The target is UPF0291 protein EIZ39_21230 from Bacillota, or possibly one domain of it: MVTPEKIERINELARKSKSTGLTPAEKKEQDALRQEYIQAVRMSLKANLDSLKIVDEEGNVLKEYGENKLKKDVH

The starting binder is a nanobody, numbered sequentially along its chain: QVQLAETGGGLVQPGGARTLSCAASESVESFFAIGWYRQAPGKPRELVAEIGAGDIKLYGDSLKGRFTISRDNAANTVNLQMNNLAPEDTALYYCNAVVISRGGFVHYWGQGTQVTVSS

The two are predicted to dock like this:
């Protein structure tokens, strides 16, 4: 379940990513927390995420990454 | 408990641009999500754009990349930049904030600001 503490951590990682960058461990943590957050978004909207475009803070399409893993995970 | 105030609506010519702003009574960074919905006469309310944790953004597919949402933590606002506006974008635009509560998610709504696209 996404908690206020997890929101704060996601925000912290996003800020660090824009400044000093993330370690490999922090990047893995960020990816896991983003996935959890996006799942919680589905619950909050009660809507199909397939009808939405999901984008990270740098403009990268996350929905395309998560939903079309063959394009991203194969590489 | 959360108060939201929209500004920036009005008349705009087709092809024009407009920025909507939503000022919040609490830190916009602390919300689960905050963003914009719209409702045109005779149509259901639809999500336009939403920004949340880590500046993750959601956009409705019908916008075809014409709208951009951003969060200004210093001003404590969330802004919707709308470009290449068309008559089908005419609607009442609502700010919406989502807060985590014990029982799940609580939604707060502004009063809305009208955007009218006309020749």
């Amino acid at each position: 379940m996404v908690t206020p503490e997890k929101i704060e951590r996601i925000n912290e990682l996003a800020r660090k990513s824009k400044s000093t960058g993330l370690t490999p461990a922090e990047k893995k943590e960020q990816d896991a927390l983003r996935q959890e957050y996006i799942q919680a978004v589905r619950m909050s909207l009660k809507a199909n995420l397939d009808s939405l475009k999901i984008v990270d803070e740098e403009g990268n399409v996350l929905k395309e990454y998560g939903e079309n893993k063959l394009k991203k995970d194969v590489h | 408990q959360v108060q939201l105030a929209e500004t920036g609506g009005g008349l705009v010519q087709p092809g024009g641009a407009r920025t909507l702003s939503c000022a919040a009574s609490e830190s916009v960074e602390s919300f689960f999500a905050i963003g914009w919905y719209r409702q045109a006469p005779g149509k259901p309310r639809e999500l336009v754009a939403e920004i949340g944790a880590g500046d993750i953004k959601l956009y409705g597919d019908s916008l075809k990349g014409r709208f951009t949402i951003s969060r200004d933590n210093a001003a404590n606002t969330v802004n919707l930049q709308m470009n290449n506006l068309a008559p089908e974008d005419t609607a009442l635009y609502y700010c919406n904030a989502v807060v985590i509560s014990r029982g799940g998610f609580v939604h707060y709504w502004g009063q809305g600001t009208q955007v009218t696209v006309s020749s």

Every structure and outcome here reflects a computed view of the interface rather than a laboratory measurement.

What do E29Q and G54Y do to the starting binder, the first template? Their predicted effect is strongly negative. In the template, both positions hydrogen-bond through the backbone to target N11, and E29 forms a salt bridge with target R15. The new design cannot be placed reliably on the target, and neither change can be singled out.

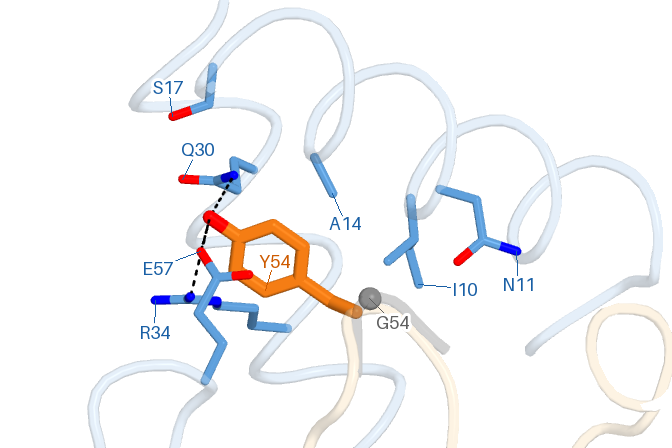
G54Y near target N11, A14 and R34, with the old side chain gray, the new one orange and target residues blue. Only one of the repeated predictions is pictured each time, with dashes for its possible hydrogen bonds; a bond that most other predictions lack is treated as absent in the text.

What if G54Y is paired with Y59N? The predicted effect is again large and negative. Binder Y59, in CDR2, shares a backbone hydrogen bond with target K53 and rests against target V55, but the variant has no dependable pose to compare. Since both designs contain G54Y, a ring probably does not fit beside target N11.

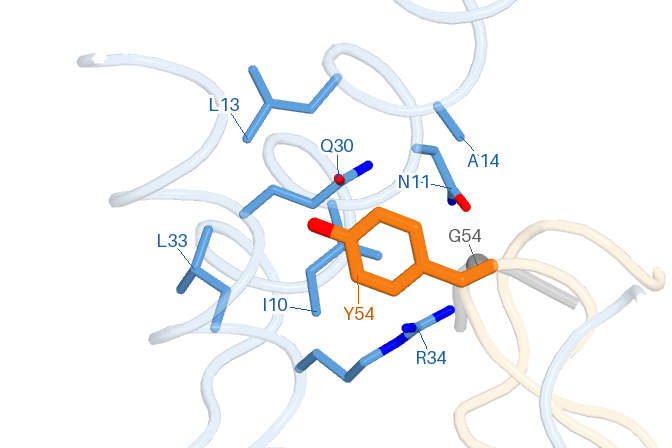
G54Y near target I10, N11, A14 and L33.

How does a design with Y59Q and S101R fare? The predicted effect is positive, and it becomes the template. Binder Q59 keeps the backbone bond to target K53 while giving up target V55, and CDR3 position 101 has no lasting contact before or after. Elsewhere some packing is lost, but binder framework residue Y37 gains contact with target A47 and a hydrogen bond to the backbone of target K46. The changed residues' own contacts do not explain the gain.

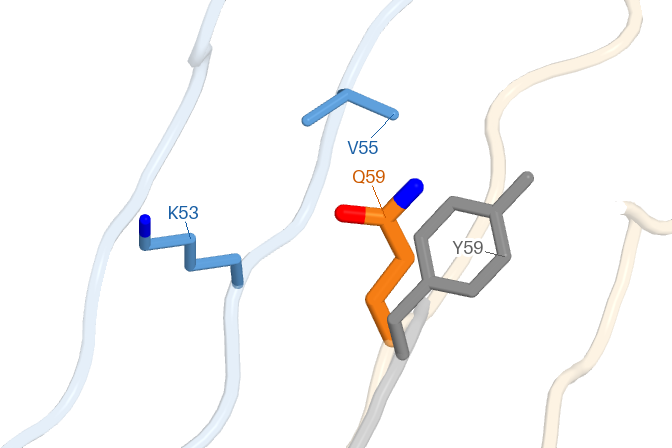
Y59Q beside target K53 and V55.

What follows from F31M and L58I? Together they have a positive predicted effect, and both enter the template. CDR1 position 31 only grazes target I7 either way. In CDR2, L58 lay against target V41, whereas I58 reaches target L52 as well. Isoleucine's branching may suit this hydrophobic patch, although the change is not tested alone.

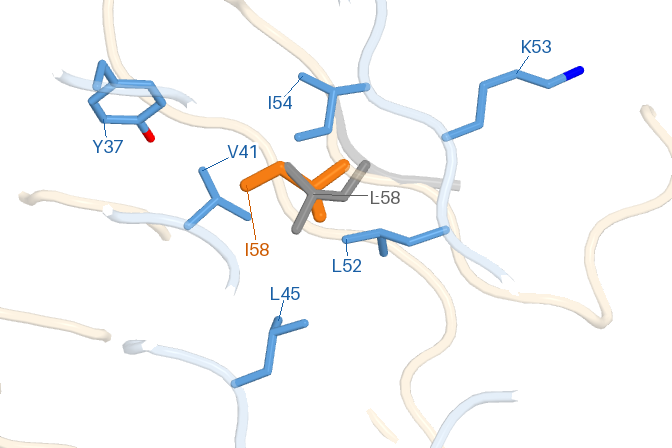
L58I among target V41, L45, L52 and I54.

What happens with F32L and G52W? The predicted effect is sharply negative. Binder F32, in CDR1, touches target V2, I7, Y37, A40, V41 and S44, of which leucine retains only Y37 and V41. Binder W52 adds packing against target I38 and V41, where glycine merely brushed target Y37. Losing the ring, crowding at position 52, or both could be responsible.

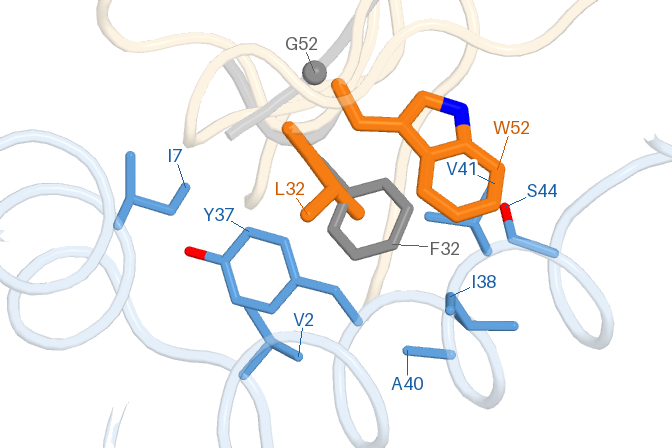
F32L and G52W with target I7, Y37, I38 and V41.

How does I100F do on its own? Its predicted effect is negative. The CDR3 isoleucine lies against target V2, T3 and P4, and phenylalanine keeps these while adding target I7. However, binder F32 loses its own contact with I7, so the new ring may be competing with an existing partner.

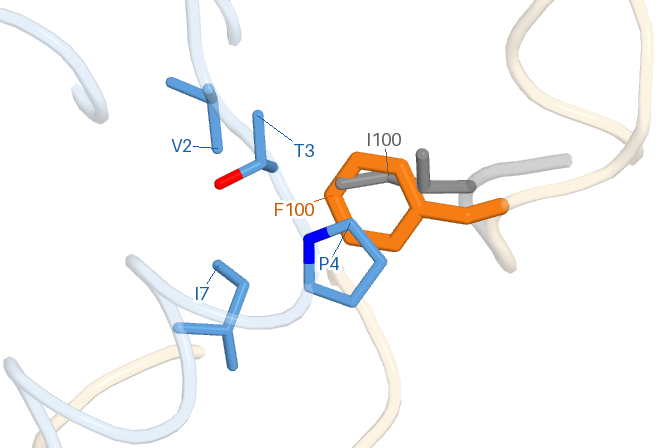
I100F beside target V2, T3, P4 and I7.

What about I58L and Q59Y, which restore two starting residues? The pair has a negative predicted effect. Binder Y59 regains target V55, while L58 keeps target V41 but trades target L52 for L45 and I54. This supports I58 and Q59 as a pair, without showing which matters more.

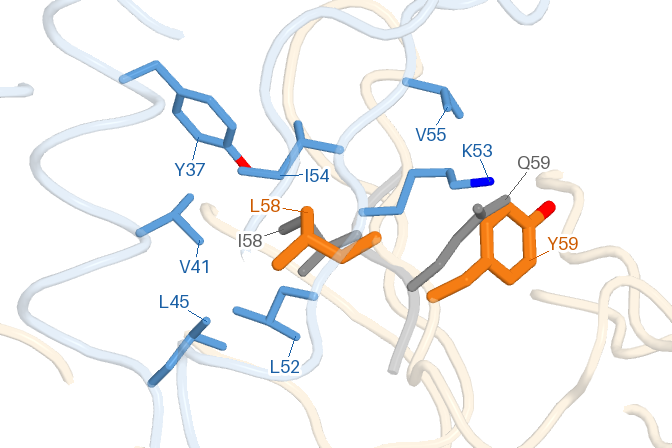
I58L and Q59Y with target V41, L52, I54 and V55.

What does H107V do in CDR3? The predicted effect is heavily negative. Histidine hydrogen-bonds to the backbone of target S44 and leans on target K46, whereas the shorter, nonpolar valine makes no consistent contact. Binder Y37 also loses its hold on target K46, suggesting that H107 supports neighbouring interactions as well as its own.

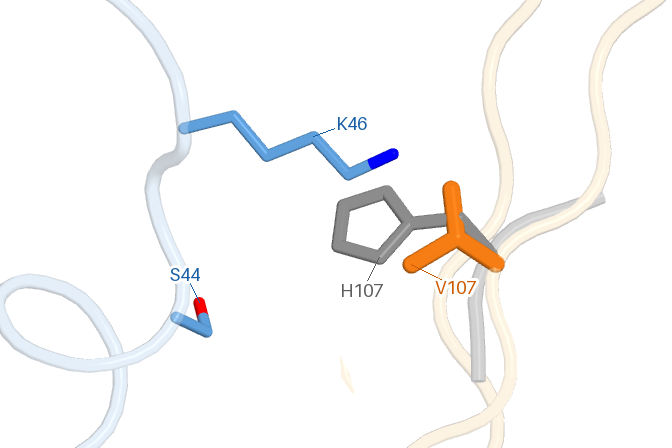
H107V near target S44 and K46.

And I56V together with H107M? Here too the predicted effect is strongly negative. Shortening binder I56 keeps target Y37 and L62 but drops target R34. Binder M107 only skims target S44 and L45, and binder Y37 again lets go of target K46. The histidine's missing hydrogen bond is a plausible common cause, though I56V may contribute.

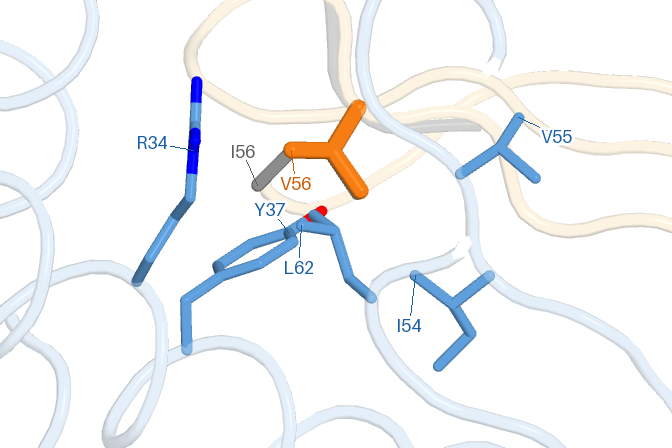
I56V among target R34, Y37 and L62.

Where do S30G and G54S lead? The predicted effect is negative. Binder position 30 still grazes target I7, and S54 keeps the backbone bond to target N11. Nearby, binder F32 loses target I7 and binder I56 loses target R34. Taken with the tyrosine designs, this suggests that position 54 prefers no side chain, but S30G could share the blame.

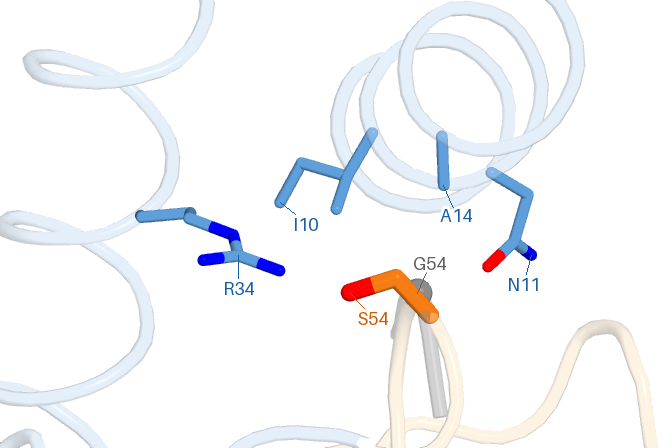
G54S near target I10, N11, A14 and R34.

What comes of D55G in CDR2? The predicted effect is positive, and this design takes over as the template. The aspartate sat close to target E57, placing two negative charges together. Glycine only brushes target D56 and E57, and binder R45 gains packing against target K46. Relief of repulsion is the likely reason, perhaps helped by glycine's backbone freedom.

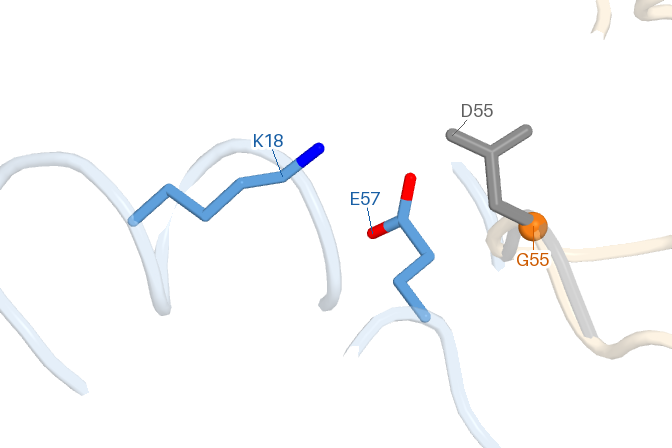
D55G with target K18 and E57.

How does the template respond to S30T? The predicted effect is essentially neutral, so serine stays. Both residues make only glancing contact with target I7, and the extra methyl group appears to have little to do.

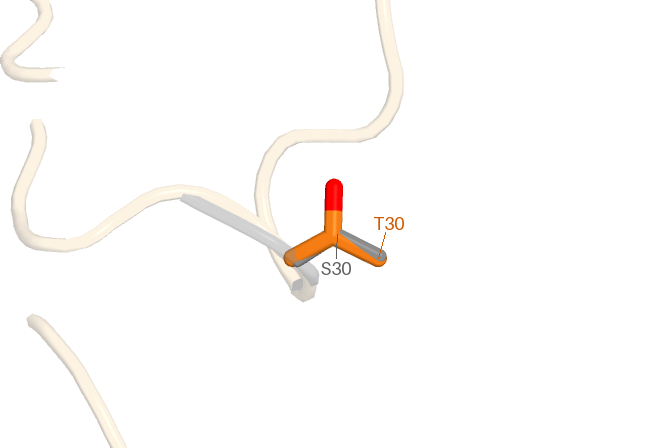
S30T, with no target residue near enough to draw.

What do K57F and I100V bring? Their predicted effect is large and negative. Binder K57 lay against target V55 and paired with its backbone, while F57 sits against target R34 instead. Binder V100 gives up target V2, T3 and P4 for a faint touch on I7. Two separate anchors are disturbed at once, so the cost cannot be divided between them.

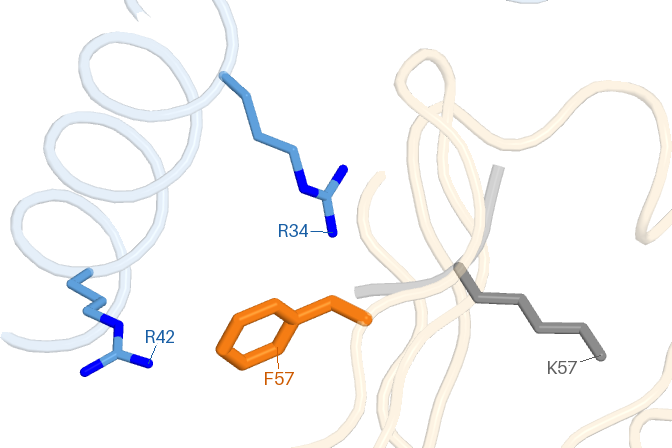
K57F near target R34 and R42, with the old binder overlaid on the new pose.

What is the result of I58P? It has a severely negative predicted effect. Isoleucine bridged target V41 and L52, and with proline no trustworthy pose emerges. Binder residues 57 and 59 both bond to the backbone of a target strand, and proline's constrained ring probably distorts the stretch between them.

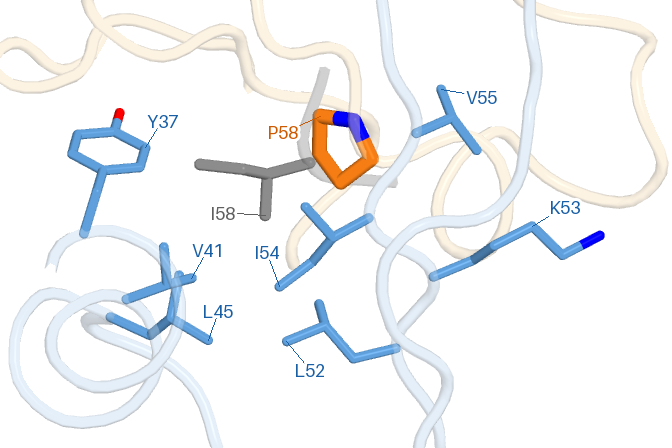
I58P near target V41, L52, K53 and V55, with the variant overlaid on the earlier design's pose.

How do S30G and A53L play out? The predicted effect is strongly negative. Binder L53 keeps alanine's contacts with target I10 and Y37 and adds I7, while G30 grazes target N11 as well as I7. Meanwhile binder E29, F32 and I100 lose packing against target N11, I7 and T3, respectively. Leucine may push its neighbours aside, or glycine may loosen CDR1.

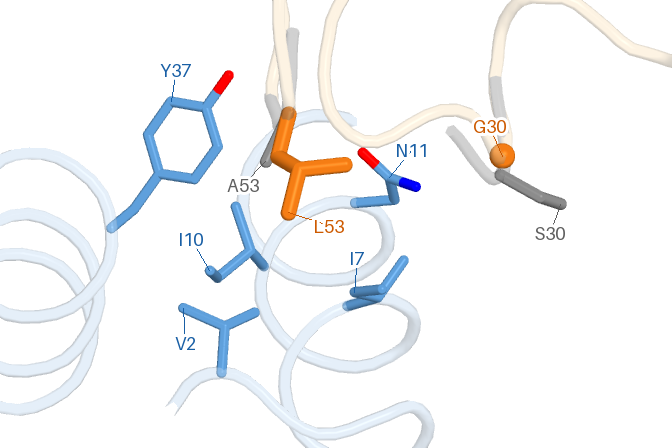
A53L and S30G with target I7, I10, N11 and Y37.

What if F32I is combined with G52Y? A large negative effect is predicted. Of the ring's broad contacts, binder I32 retains only target I7 and V41. Binder Y52 presses against target Y37, I38 and V41, yet binder Y37 separates from target K46 and A47. As with F32L and G52W, moving bulk from position 32 to 52 seems to unseat the framework.

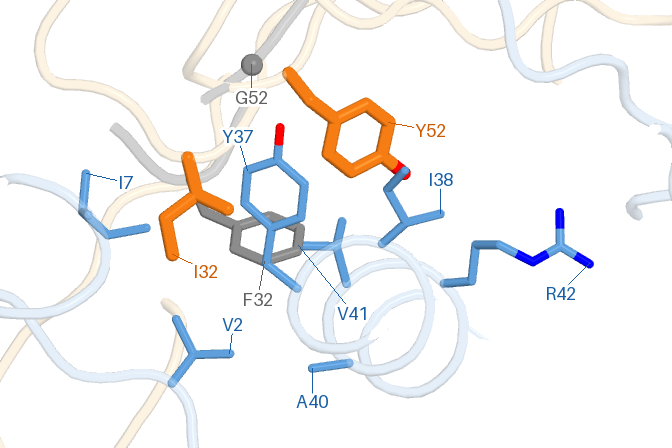
F32I and G52Y with target I7, Y37, I38 and V41.

How does a design carrying G55P and G103S compare? Its predicted effect is deeply negative. Binder G55 lightly touched target D56 and E57, and G103, in CDR3, did the same with target M1; the variant has no reliable placement. Such slight contacts do not explain the loss, so one or both loops may need backbone shapes that glycine allows.

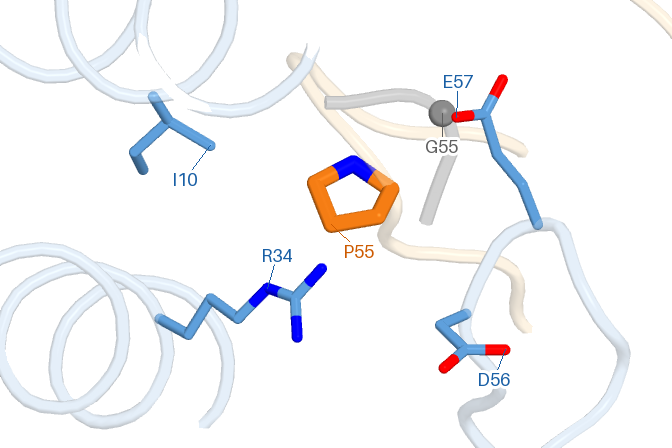
G55P near target R34, D56 and E57, with the variant overlaid on the earlier design's pose.

What does G52L do alone? The predicted effect is strongly negative. Leucine packs against target Y37, which glycine hardly reached, but binder I56 loses that same residue and binder R45 loses target K46. Bulk here is therefore costly even with binder F32 intact, probably because it stops CDR2 from settling against the target helix.

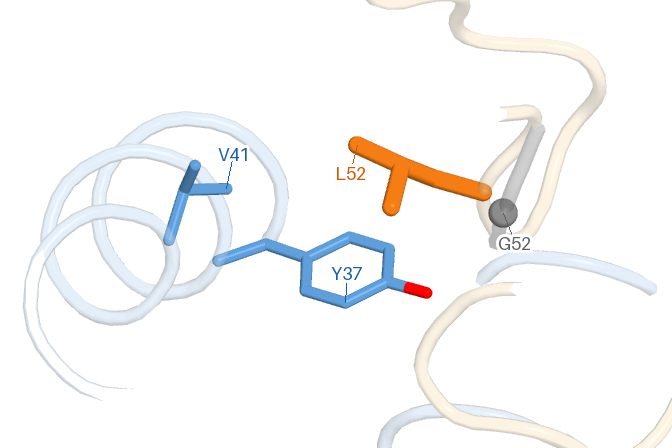
G52L beside target Y37 and V41.

The best design overall carries F31M, D55G, L58I, Y59Q and S101R. Relative to the start, their combined predicted effect is strongly positive, and the interface is modelled with confidence. Its sequence is: QVQLAETGGGLVQPGGARTLSCAASESVESMFAIGWYRQAPGKPRELVAEIGAGGIKIQGDSLKGRFTISRDNAANTVNLQMNNLAPEDTALYYCNAVVIRRGGFVHYWGQGTQVTVSS

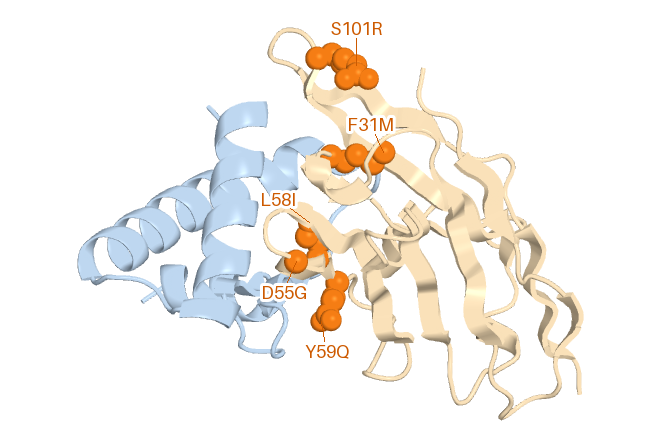
The whole final complex, with the target pale blue, the binder pale orange and side chains that differ from the start as orange spheres.

Against this target's helices, the predictions favor an aromatic F32 on the binder, supported by a small A53 and aliphatic I56, with I100 covering the target's N-terminus. Along the target strand, they favor backbone pairing through binder K57 and Q59, with a branched, hydrophobic I58 between them. Polar anchors complete the modelled site: binder E29 meets target N11 and R15, while binder H107, Y37 and R45 hydrogen-bond to the target backbone at S44 or K46.

The predictions also favor glycine at binder positions 52 and 55, and probably 54. They argue against an acidic residue at 55, proline at 58 and nonpolar replacements for H107, and against larger side chains that gain a contact at their neighbours' expense.